# Reshaping a minibinder for the lactonase YtnP

The starting design is an 83-residue helical minibinder set against YtnP, a putative quorum-quenching lactonase. Every structure here is predicted, and every verdict on binding is computed from those structures rather than measured.

Target sequence: MKQIRIGDITIDAVIEREGPWRRPQDFFPAYDDAVFKHHLKTMEPEVFDATSGLMMITYQTFVVRTPRYTILVDTCTGEDKGHPPPFDFPGKERWRNELFPLGVSFEQIDYVFCTHLHIDHTGWNTTLRDGRWVPTFPNAKYVFHKREYAAWEAEHARGANPPGTVFRDNCLPIVEAGQALLVDDDYALDDTVTLTPTPGHSPCHCCVNIVSKGQRAVVAGDLMHHVIQCREVDWSAKPDWDPKQSAVSRRKFFASVAETDTLILPIHFPAPTVGLIKADGDRFDYRFKRE

Starting design: MSKEERVKVLAKKFKEVLEAGADEEELEKFLEEKLKDVSDSNYKEFKDLFMKFLKEFGVDIDWDEFEEFLDEFMFEYYLEHGR

Here is the predicted structure of the unmutated complex.
């Protein structure tokens, strides 16, 4: 993704990994081969690798710079976590090597917004130092929706997490350091950065709204993972907490931004990443912004 | 009980299920039911200890194939359980 400008705000992508990831039939329980092949005829070449048969998925952070704040939205998988493949992969220093040339130090980060508290959105929240997980961003407040946090805290307390690392290592140390900001549905950082709950993919997944000088963007997190979900809104992802609610949130969001100038930044979309939602009868389409 | 001891107990039970002729689906069901007993380890710690104890108990399998099985199982578990 090339840097975009929303009024006085800039947004940059910092990539941890990109490329082929999973077969659509293994990721979408509602997958239908005839339907997918129909849509594939008009899909952009960046979203599907025909040679491998795999969807193209990116792990990235959006760096949002307002006149007042430097903000990260989501923090990928991070280092030293002991996660299973494909979350454990070599070359994660790419994330630092893309961040630091933007002129952004860890100390300069004012806020970290987590769209939700999954393994691939919280990893750089913490760094391993002398056997302990500590906040990576010492001066930041980390914004977690209070219902998202509460749900994962309860799962952790029950031992329901697979060998108990994501909440324990990525989120709990932030709270223990006094750097967590647990927020409600109507949270606004200021008049330029606000949240909208879009539940279903996780208990209280949120989009991040960015507004400046009448221009708008939305960091959509995991509201969708692939362009197919614009055309087949009911094709909820396998990891969805509540797949019916996820589809409701996705349809509502698409209807709210369809045929507007609102730029969409889905966390997992391959470069050029940024796009517009178009209406197509009772369905939608994603149009990448090519310049 | 320590992390290591919990994993050792699980490995001994898994050996018994494996040697009783459990198929892949039965082994996956066993792991799904028992992973909470080792939730204080990360996956890498769990995998390393689990494979170590199975080797110590004399389990004779293709270890590269078994590691691939564990890695794929855990990834699918994360996908199914909203991770």
């Amino acid at each position: 993704m090339k840097q975009i400008r929303i009024g006085d705000i800039t947004i940059d992508a910092v990539i941890e990994r990109e490329g082929p990831w999973r077969r659509p039939q293994d990721f979408f329980p509602a997958y239908d081969d005839a339907v997918f092949k129909h849509h594939l005829k008009t899909m952009e070449p960046e979203v599907f690798d025909a040679t491998s048969g795999l969807m193209m998925i990116t792990y990235q952070t959006f760096v949002v710079r307002t006149p007042r704040y430097t903000i990260l939205v989501d923090t990928c998988t991070g280092e030293d976590k002991g996660h299973p493949p494909p979350f454990d992969f070599p070359g994660k220093e790419r994330w630092r090597n893309e961040l630091f040339p933007l002129g952004v130090s860890f100390e300069q980060i004012d806020y970290v917004f987590c769209t939700h508290l999954h393994i691939d959105h919280t990893g750089w929240n913490t760094t391993l130092r002398d056997g302990r997980w500590v906040p990576t961003f010492p001066n930041a407040k980390y914004v977690f929706h209070k219902r998202e946090y509460a749900a994962w805290e309860a799962e952790h307390a029950r031992g329901a997490n697979p060998p108990g690392t994501v909440f324990r290592d990525n989120c709990l140390p932030i709270v223990e350091a006094g750097q967590a900001l647990l927020v409600d549905d109507d949270y606004a950082l200021d008049d330029t950065v606000t949240l909208t709950p879009t539940p279903g993919h996780s208990p209280c997944h949120c989009c991040v709204n960015i507004v400046s000088k009448g221009q708008r963007a939305v960091v959509a997190g995991d509201l969708m993972h692939h362009v197919i979900q614009c055309r087949e809104v009911d094709w909820s992802a396998k990891p969805d907490w509540d797949p019916k609610q996820s589809a409701v949130s996705r349809r509502k969001f698409f209807a709210s931004v369809a045929e507007t100038d609102t730029l969409i930044l889905p966390i997992h979309f391959p470069a050029p990443t940024v796009g517009l939602i178009k209406a197509d009868g009772d369905r939608f389409d994603y149009r990448f912004k090519r310049e | 009980m320590s992390k290591e001891e919990r994993v050792k107990v699980l490995a001994k039970k898994f050996k018994e299920v494996l040697e009783a002729g459990a198929d892949e689906e039965e082994l996956e069901k066993f792991l799904e039911e028992k992973l909470k007993d080792v939730s204080d380890s990360n996956y890498k710690e769990f995998k390393d200890l689990f494979m170590k104890f199975l080797k110590e108990f004399g389990v004779d399998i293709d270890w590269d194939e078994f590691e691939e099985f564990l890695d794929e199982f855990m990834f699918e578990y994360y996908l199914e359980h909203g991770r």

The binder's fourth helix lies across several target loops. Its Phe75 and Tyr78 rest on target Phe87, while its Glu76 and Glu80 form salt bridges with target Lys238. At the start of the third helix, binder Tyr43 and Lys44 hydrogen-bond to target Gly82, backbone to backbone. Each round below modifies the current lead, the best design so far.

## Round 1: F50L + G82V + R83Y

Binder Phe50 has no lasting target contact, binder Gly82 grazes target His118 and Trp152, and binder Arg83 lies against target Trp152, Asn161 and Pro162. Together, the replacements are predicted to help binding, and they are carried forward.

Binder Tyr83 settles against target Phe87, Ile119 and Pro239, while binder Val82 meets target Val166 and forms a backbone hydrogen bond with Ile119. Better nonpolar packing is a plausible cause, though no replacement is tested alone.

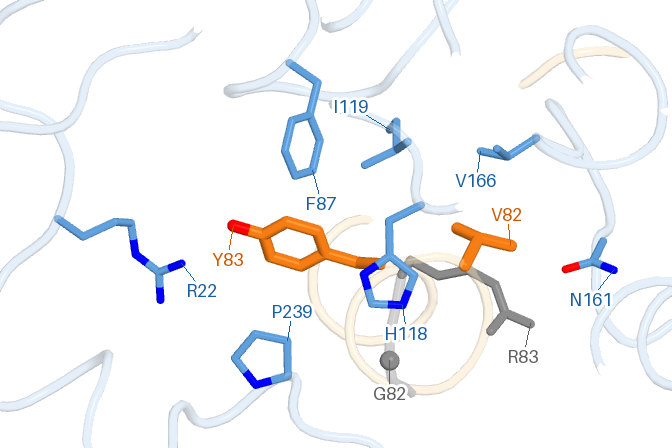
R83Y and G82V, with old side chains in gray, new ones in orange, and target residues including Phe87, Ile119 and Pro239 in blue. These views use one predicted model apiece and draw its polar contacts as dashes; the text goes by what most predictions agree on, which may be fewer bonds.

## Round 2: E33K + H81R + Y83W

Binder Glu33 is off the interface, His81 brushes target Trp152, and binder Tyr83 holds the site just described. In the model, these replacements render the binder stickier toward the target, and the variant becomes the current lead.

Binder Trp83 keeps the tyrosine's partners, reaches target Trp21, Arg22 and Phe27, and hydrogen-bonds to target Tyr59 and Asp120. Its larger ring may fill the site better. Binder Lys33 and Arg81 make little or no contact, but could still contribute.

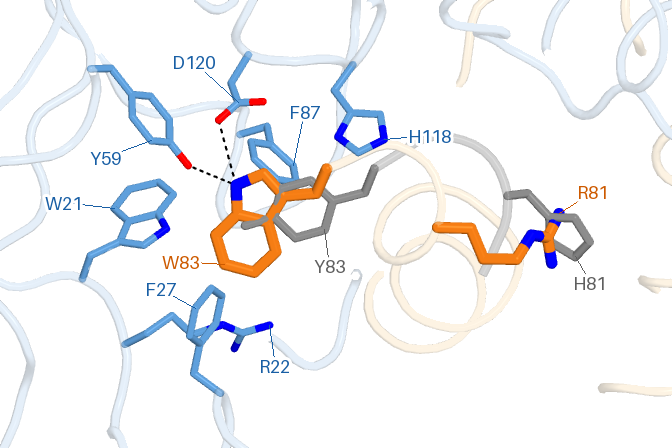
Y83W and H81R, with target residues including Trp21, Phe27, Tyr59 and Asp120.

## Round 3: V38P + S39P + D40N

Binder Val38 rests on target Pro163. The backbone of binder Ser39 hydrogen-bonds to target Arg168, which binder Asp40 skims. The variant's predicted affinity sinks far below the current lead's.

All three new residues merely graze target Arg168, and the hydrogen bond is gone. Consecutive prolines, which restrict the backbone and lack amide hydrogens, may distort this turn.

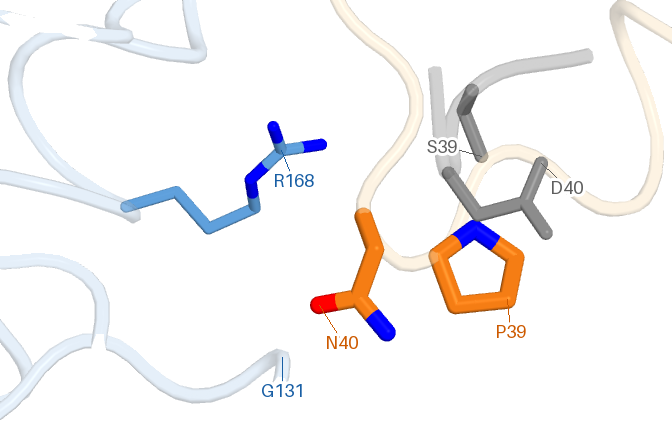
S39P and D40N near target Gly131 and Arg168, with the old binder laid onto the new pose.

## Round 4: L35M

Binder Leu35, in the second helix, leans on target Pro162 and Pro163. Set against the current lead, L35M underperforms in predicted binding.

The methionine retains only Pro162, and nearby contacts rearrange. Branched leucine may fit these rings better than a flexible chain does.

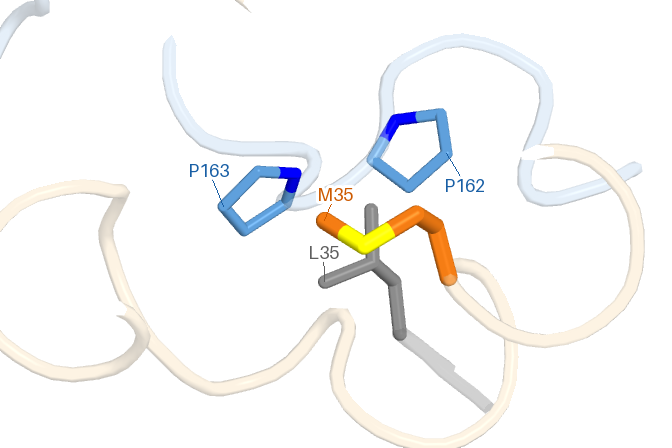
L35M beside target Pro162 and Pro163.

## Round 5: S41V

Binder Ser41, in a loop, shares a backbone hydrogen bond with target Gly164. What about S41V? It is predicted to help binding, and it joins the current lead.

The valine only brushes target Thr165, but binder Ser39 takes over the bond to Gly164, and binder Tyr43 gains contact with target His83. The benefit seems indirect, perhaps because a beta-branched residue favors a better loop shape.

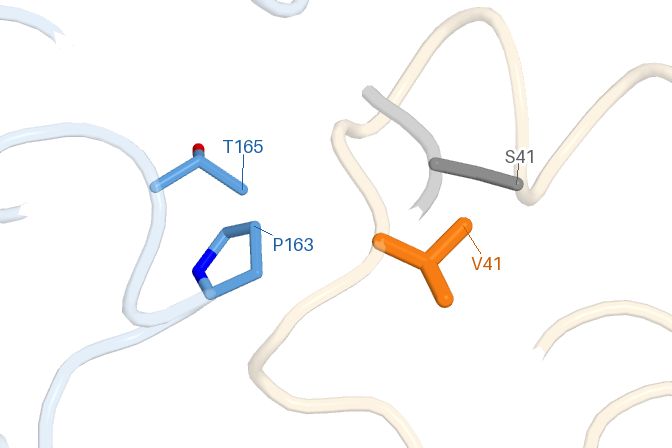
S41V near target Pro163 and Thr165.

## Round 6: V38L + R81N + V82A

Binder Val38 now has no stable contact, Arg81 skims target Trp152 and Pro162, and binder Val82 nestles against target Ile119 and Val166. These replacements leave the modelled binder far less sticky.

Binder Asn81 meets target Pro162, but binder Ala82 loses the valine's packing and its backbone bond to Ile119. Alanine may be too small here, although the other replacements could share the blame.

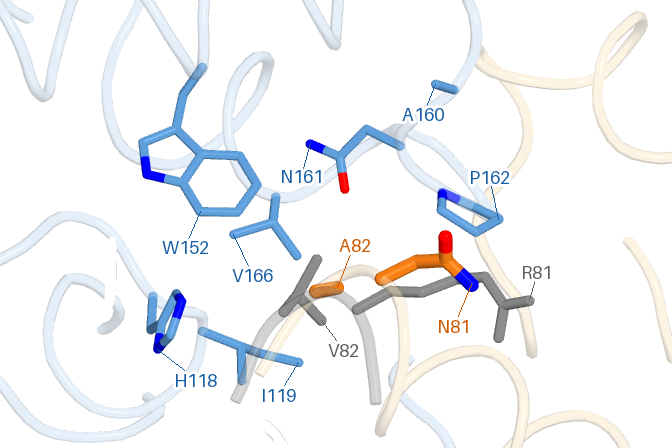
V82A and R81N, with target residues including Ile119, Pro162 and Val166.

## Round 7: N42A + K44M + E76R

Binder Asn42 and Lys44 touch target Gly82, and binder Glu76 forms salt bridges with target Arg22 and Lys238. The variant's affinity is expected to fall far below the current lead's.

Binder Met44 preserves the lysine's contacts, but Ala42 makes only glancing ones and Arg76 loses the salt bridges. Putting positive charge beside positive target residues is a likely cost, though it is not isolated here.

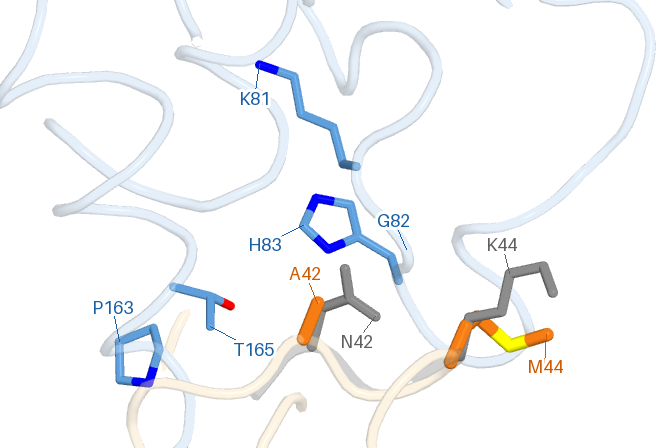
N42A and K44M, with target residues including Lys81, Gly82 and Thr165.

## Round 8: D37E

Binder Asp37, in the second helix, has no regular partner on the target. In computed binding, D37E roughly matches the current lead, which stays in place.

Glutamate finds no partner either and keeps the same charge, which probably explains the tie.

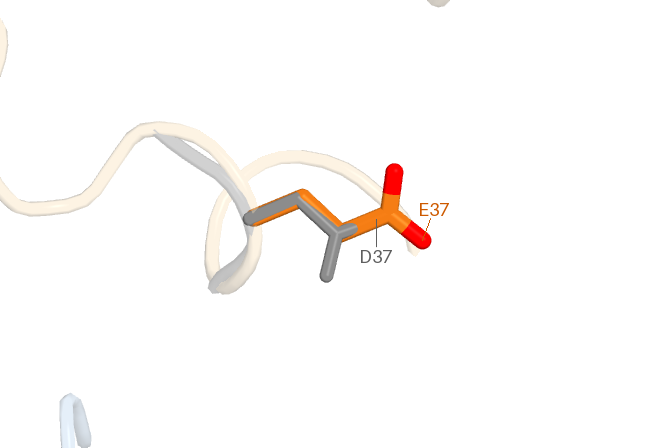
D37E, with no target residue close enough to draw.

## Round 9: V9K

Binder Val9 sits in the first helix, off the interface. Consider V9K: it leaves predicted binding about the same and is not kept.

The lysine also stays clear of the target, so its added charge apparently matters little there.

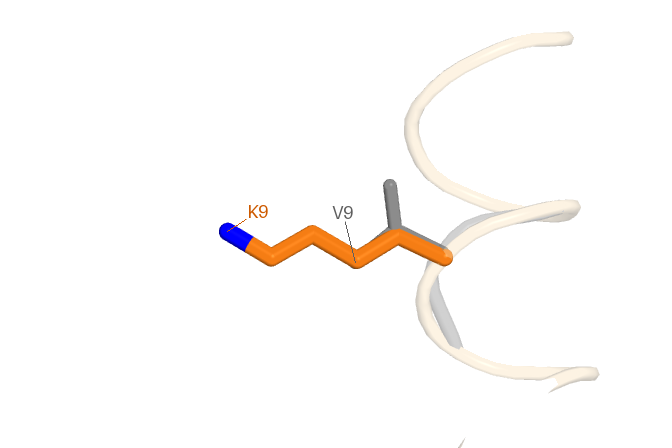
V9K, with no target residue within drawing range.

## Round 10: E19D

Binder Glu19, also in the first helix, makes no sustained contact. E19D renders the modelled binder neither noticeably more nor less sticky, and is set aside.

Aspartate remains off the interface. Binder Leu79 picks up target Trp21, without evident benefit.

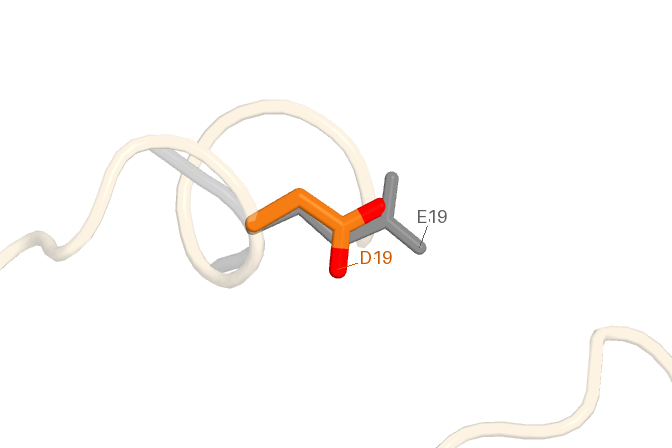
E19D, with no target residue near enough to show.

## Round 11: F73Y

Binder Phe73 belongs to the fourth helix but does not engage the target. The F73Y variant's predicted affinity drops below the current lead's.

The tyrosine does not engage it either, yet binder Phe75 loses target Trp21 and binder Leu79 loses target Arg22. The added hydroxyl might disturb how the helix sits, but the contacts do not establish a cause.

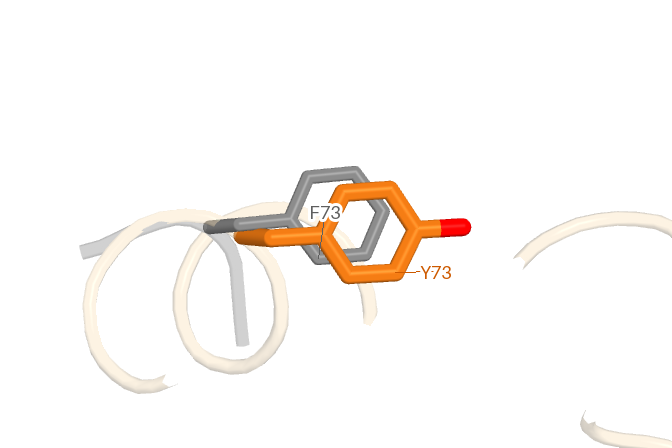
F73Y, with no target residue close enough to appear.

## Round 12: Y78R

Binder Tyr78 sits among target Pro84, Phe87, Ile119 and Pro163. Against the current lead, Y78R underperforms by a wide margin in predicted binding.

The arginine leaves that cluster and only grazes target Asn161, Pro162 and Thr165. This single replacement suggests that the nonpolar patch suits an aromatic ring much better than a charged chain.

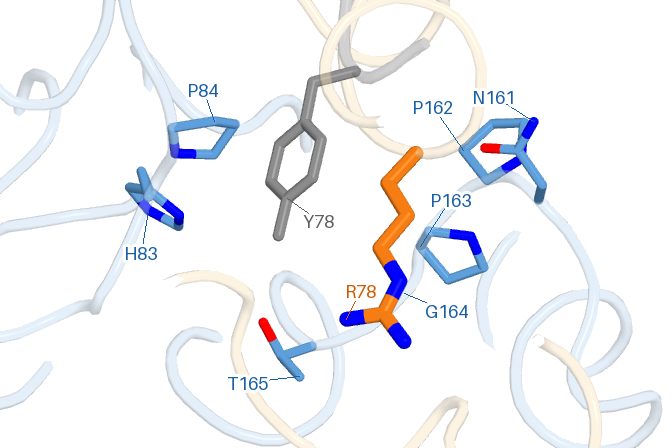
Y78R, with target residues including Pro84, Asn161, Pro162 and Thr165.

## Round 13: D48E

Binder Asp48, in the third helix, lacks a persistent target contact. Take D48E: it makes little difference to predicted binding, so the current lead stands.

The longer side chain presumably changes little because it keeps its charge and still finds no partner.

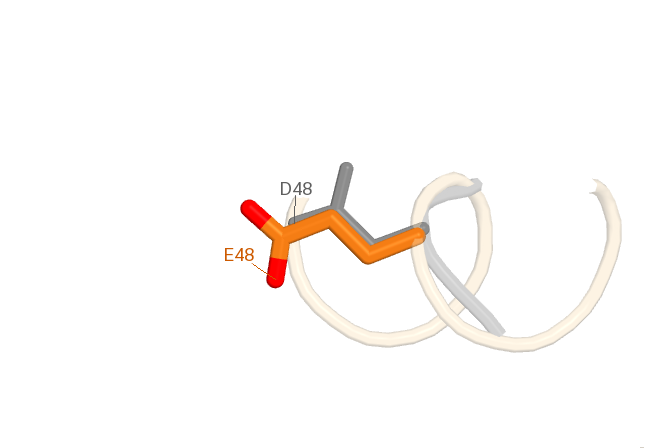
D48E, with no target residue near enough to draw.

## Round 14: N42H + Y78S + R81M

Binder Asn42 rests on target Gly82 and Thr165, binder Tyr78 occupies its nonpolar patch, and binder Arg81 brushes target Trp152 and Pro162. The combination makes the binder far less sticky in the model.

Binder His42 gains hydrogen bonds to target Lys81 and Asp169, but binder Ser78 loses touch with the target. The pose shifts, and binder Trp83 loses its hydrogen bonds to target Tyr59 and Asp120. Removing the tyrosine ring is a plausible cause, consistent with round 12.

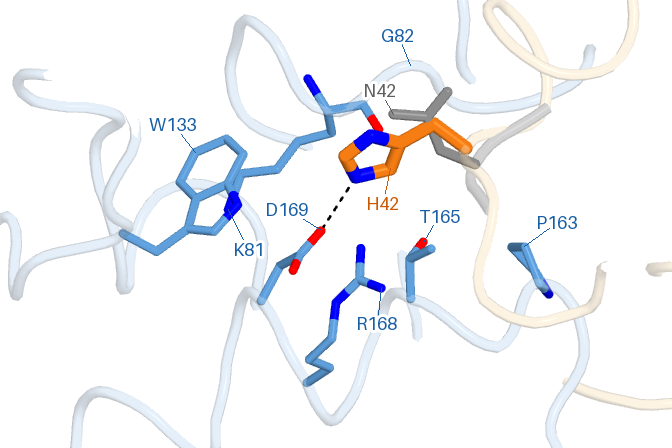
N42H, with target residues including Lys81, Gly82, Thr165 and Asp169.

## Round 15: E80D

Binder Glu80 lies against target Lys238 and forms a salt bridge with it. The E80D variant's expected affinity stays about level with the current lead's, and it is not adopted.

Aspartate gives up the packing but keeps the salt bridge, suggesting that side-chain length matters little here.

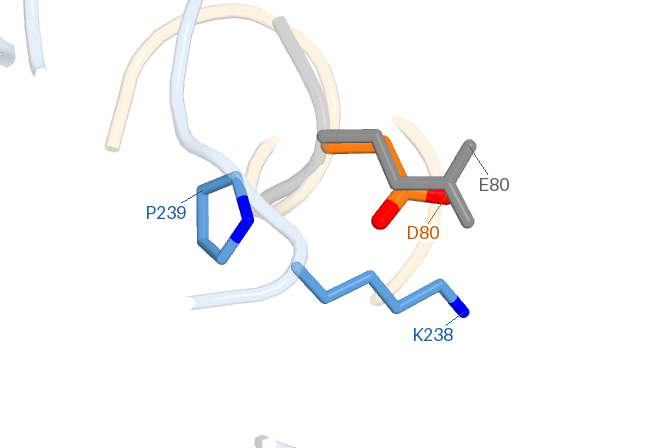
E80D beside target Lys238 and Pro239.

## Round 16: N42S + Y43W + R81F

Binder Asn42 touches target Gly82 and Thr165, and binder Arg81 is peripheral. Binder Tyr43 bonds to the backbone of target Gly82 and leans on His83 and Pro84. In computed binding, this set falls far short of the current lead.

Binder Trp43 reaches target Pro84 and Pro163 but loses the backbone bond. The binder shifts, and its Ser39 and Asp40 lose their hydrogen bonds too. The bulkier ring may displace the loop, though its effect cannot be separated from the others.

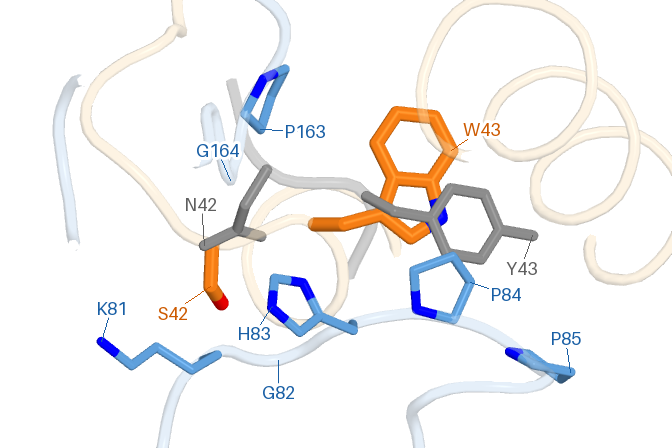
Y43W and N42S, with target residues including Gly82, His83, Pro84 and Pro163.

## The resulting design

The best design is the lead from round 5, which carries E33K + S41V + F50L + H81R + G82V + R83W relative to the start. Its predicted binding is far better than the starting design's, and its interface is modelled with confidence.

Final design: MSKEERVKVLAKKFKEVLEAGADEEELEKFLEKKLKDVSDVNYKEFKDLLMKFLKEFGVDIDWDEFEEFLDEFMFEYYLERVW

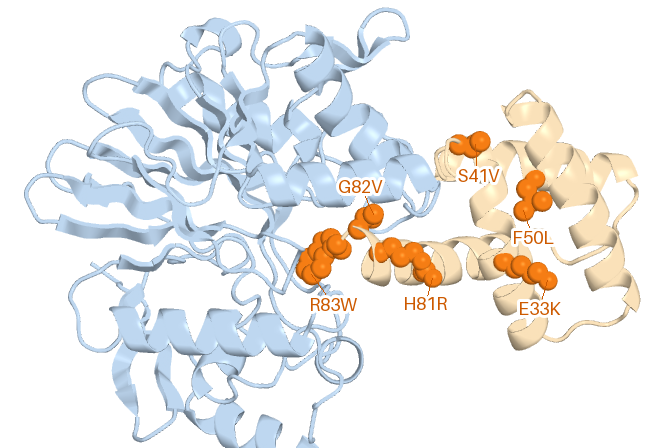
The whole final complex, with the target in pale blue, the binder in pale orange, and side chains that differ from the start as orange spheres.

## What this target wants from a binder

The predictions favor aromatic and nonpolar side chains along the binder's fourth helix and tail. Tryptophan at 83 combines broad packing with hydrogen bonds to target Tyr59 and Asp120, and valine at 82 covers target Ile119 and Val166, though both arrived alongside other replacements. Binder Tyr78 has the clearest individual support, and it shares target Phe87 with binder Phe75, which was never varied. Acidic residues at binder positions 76 and 80 complement target Arg22 and Lys238, with either acid serving at 80.

The models also favor a binder backbone at positions 39 to 44 that can hydrogen-bond to target Gly82, Gly164 and Arg168, with valine at binder position 41.

They disfavor arginine at 78, methionine at 35 and tyrosine at 73. Combinations that put prolines at 38 and 39, enlarge 43, shrink 78 or 82, or reverse the charge at 76 also fare poorly. Most single replacements away from the interface leave predicted binding about where it was.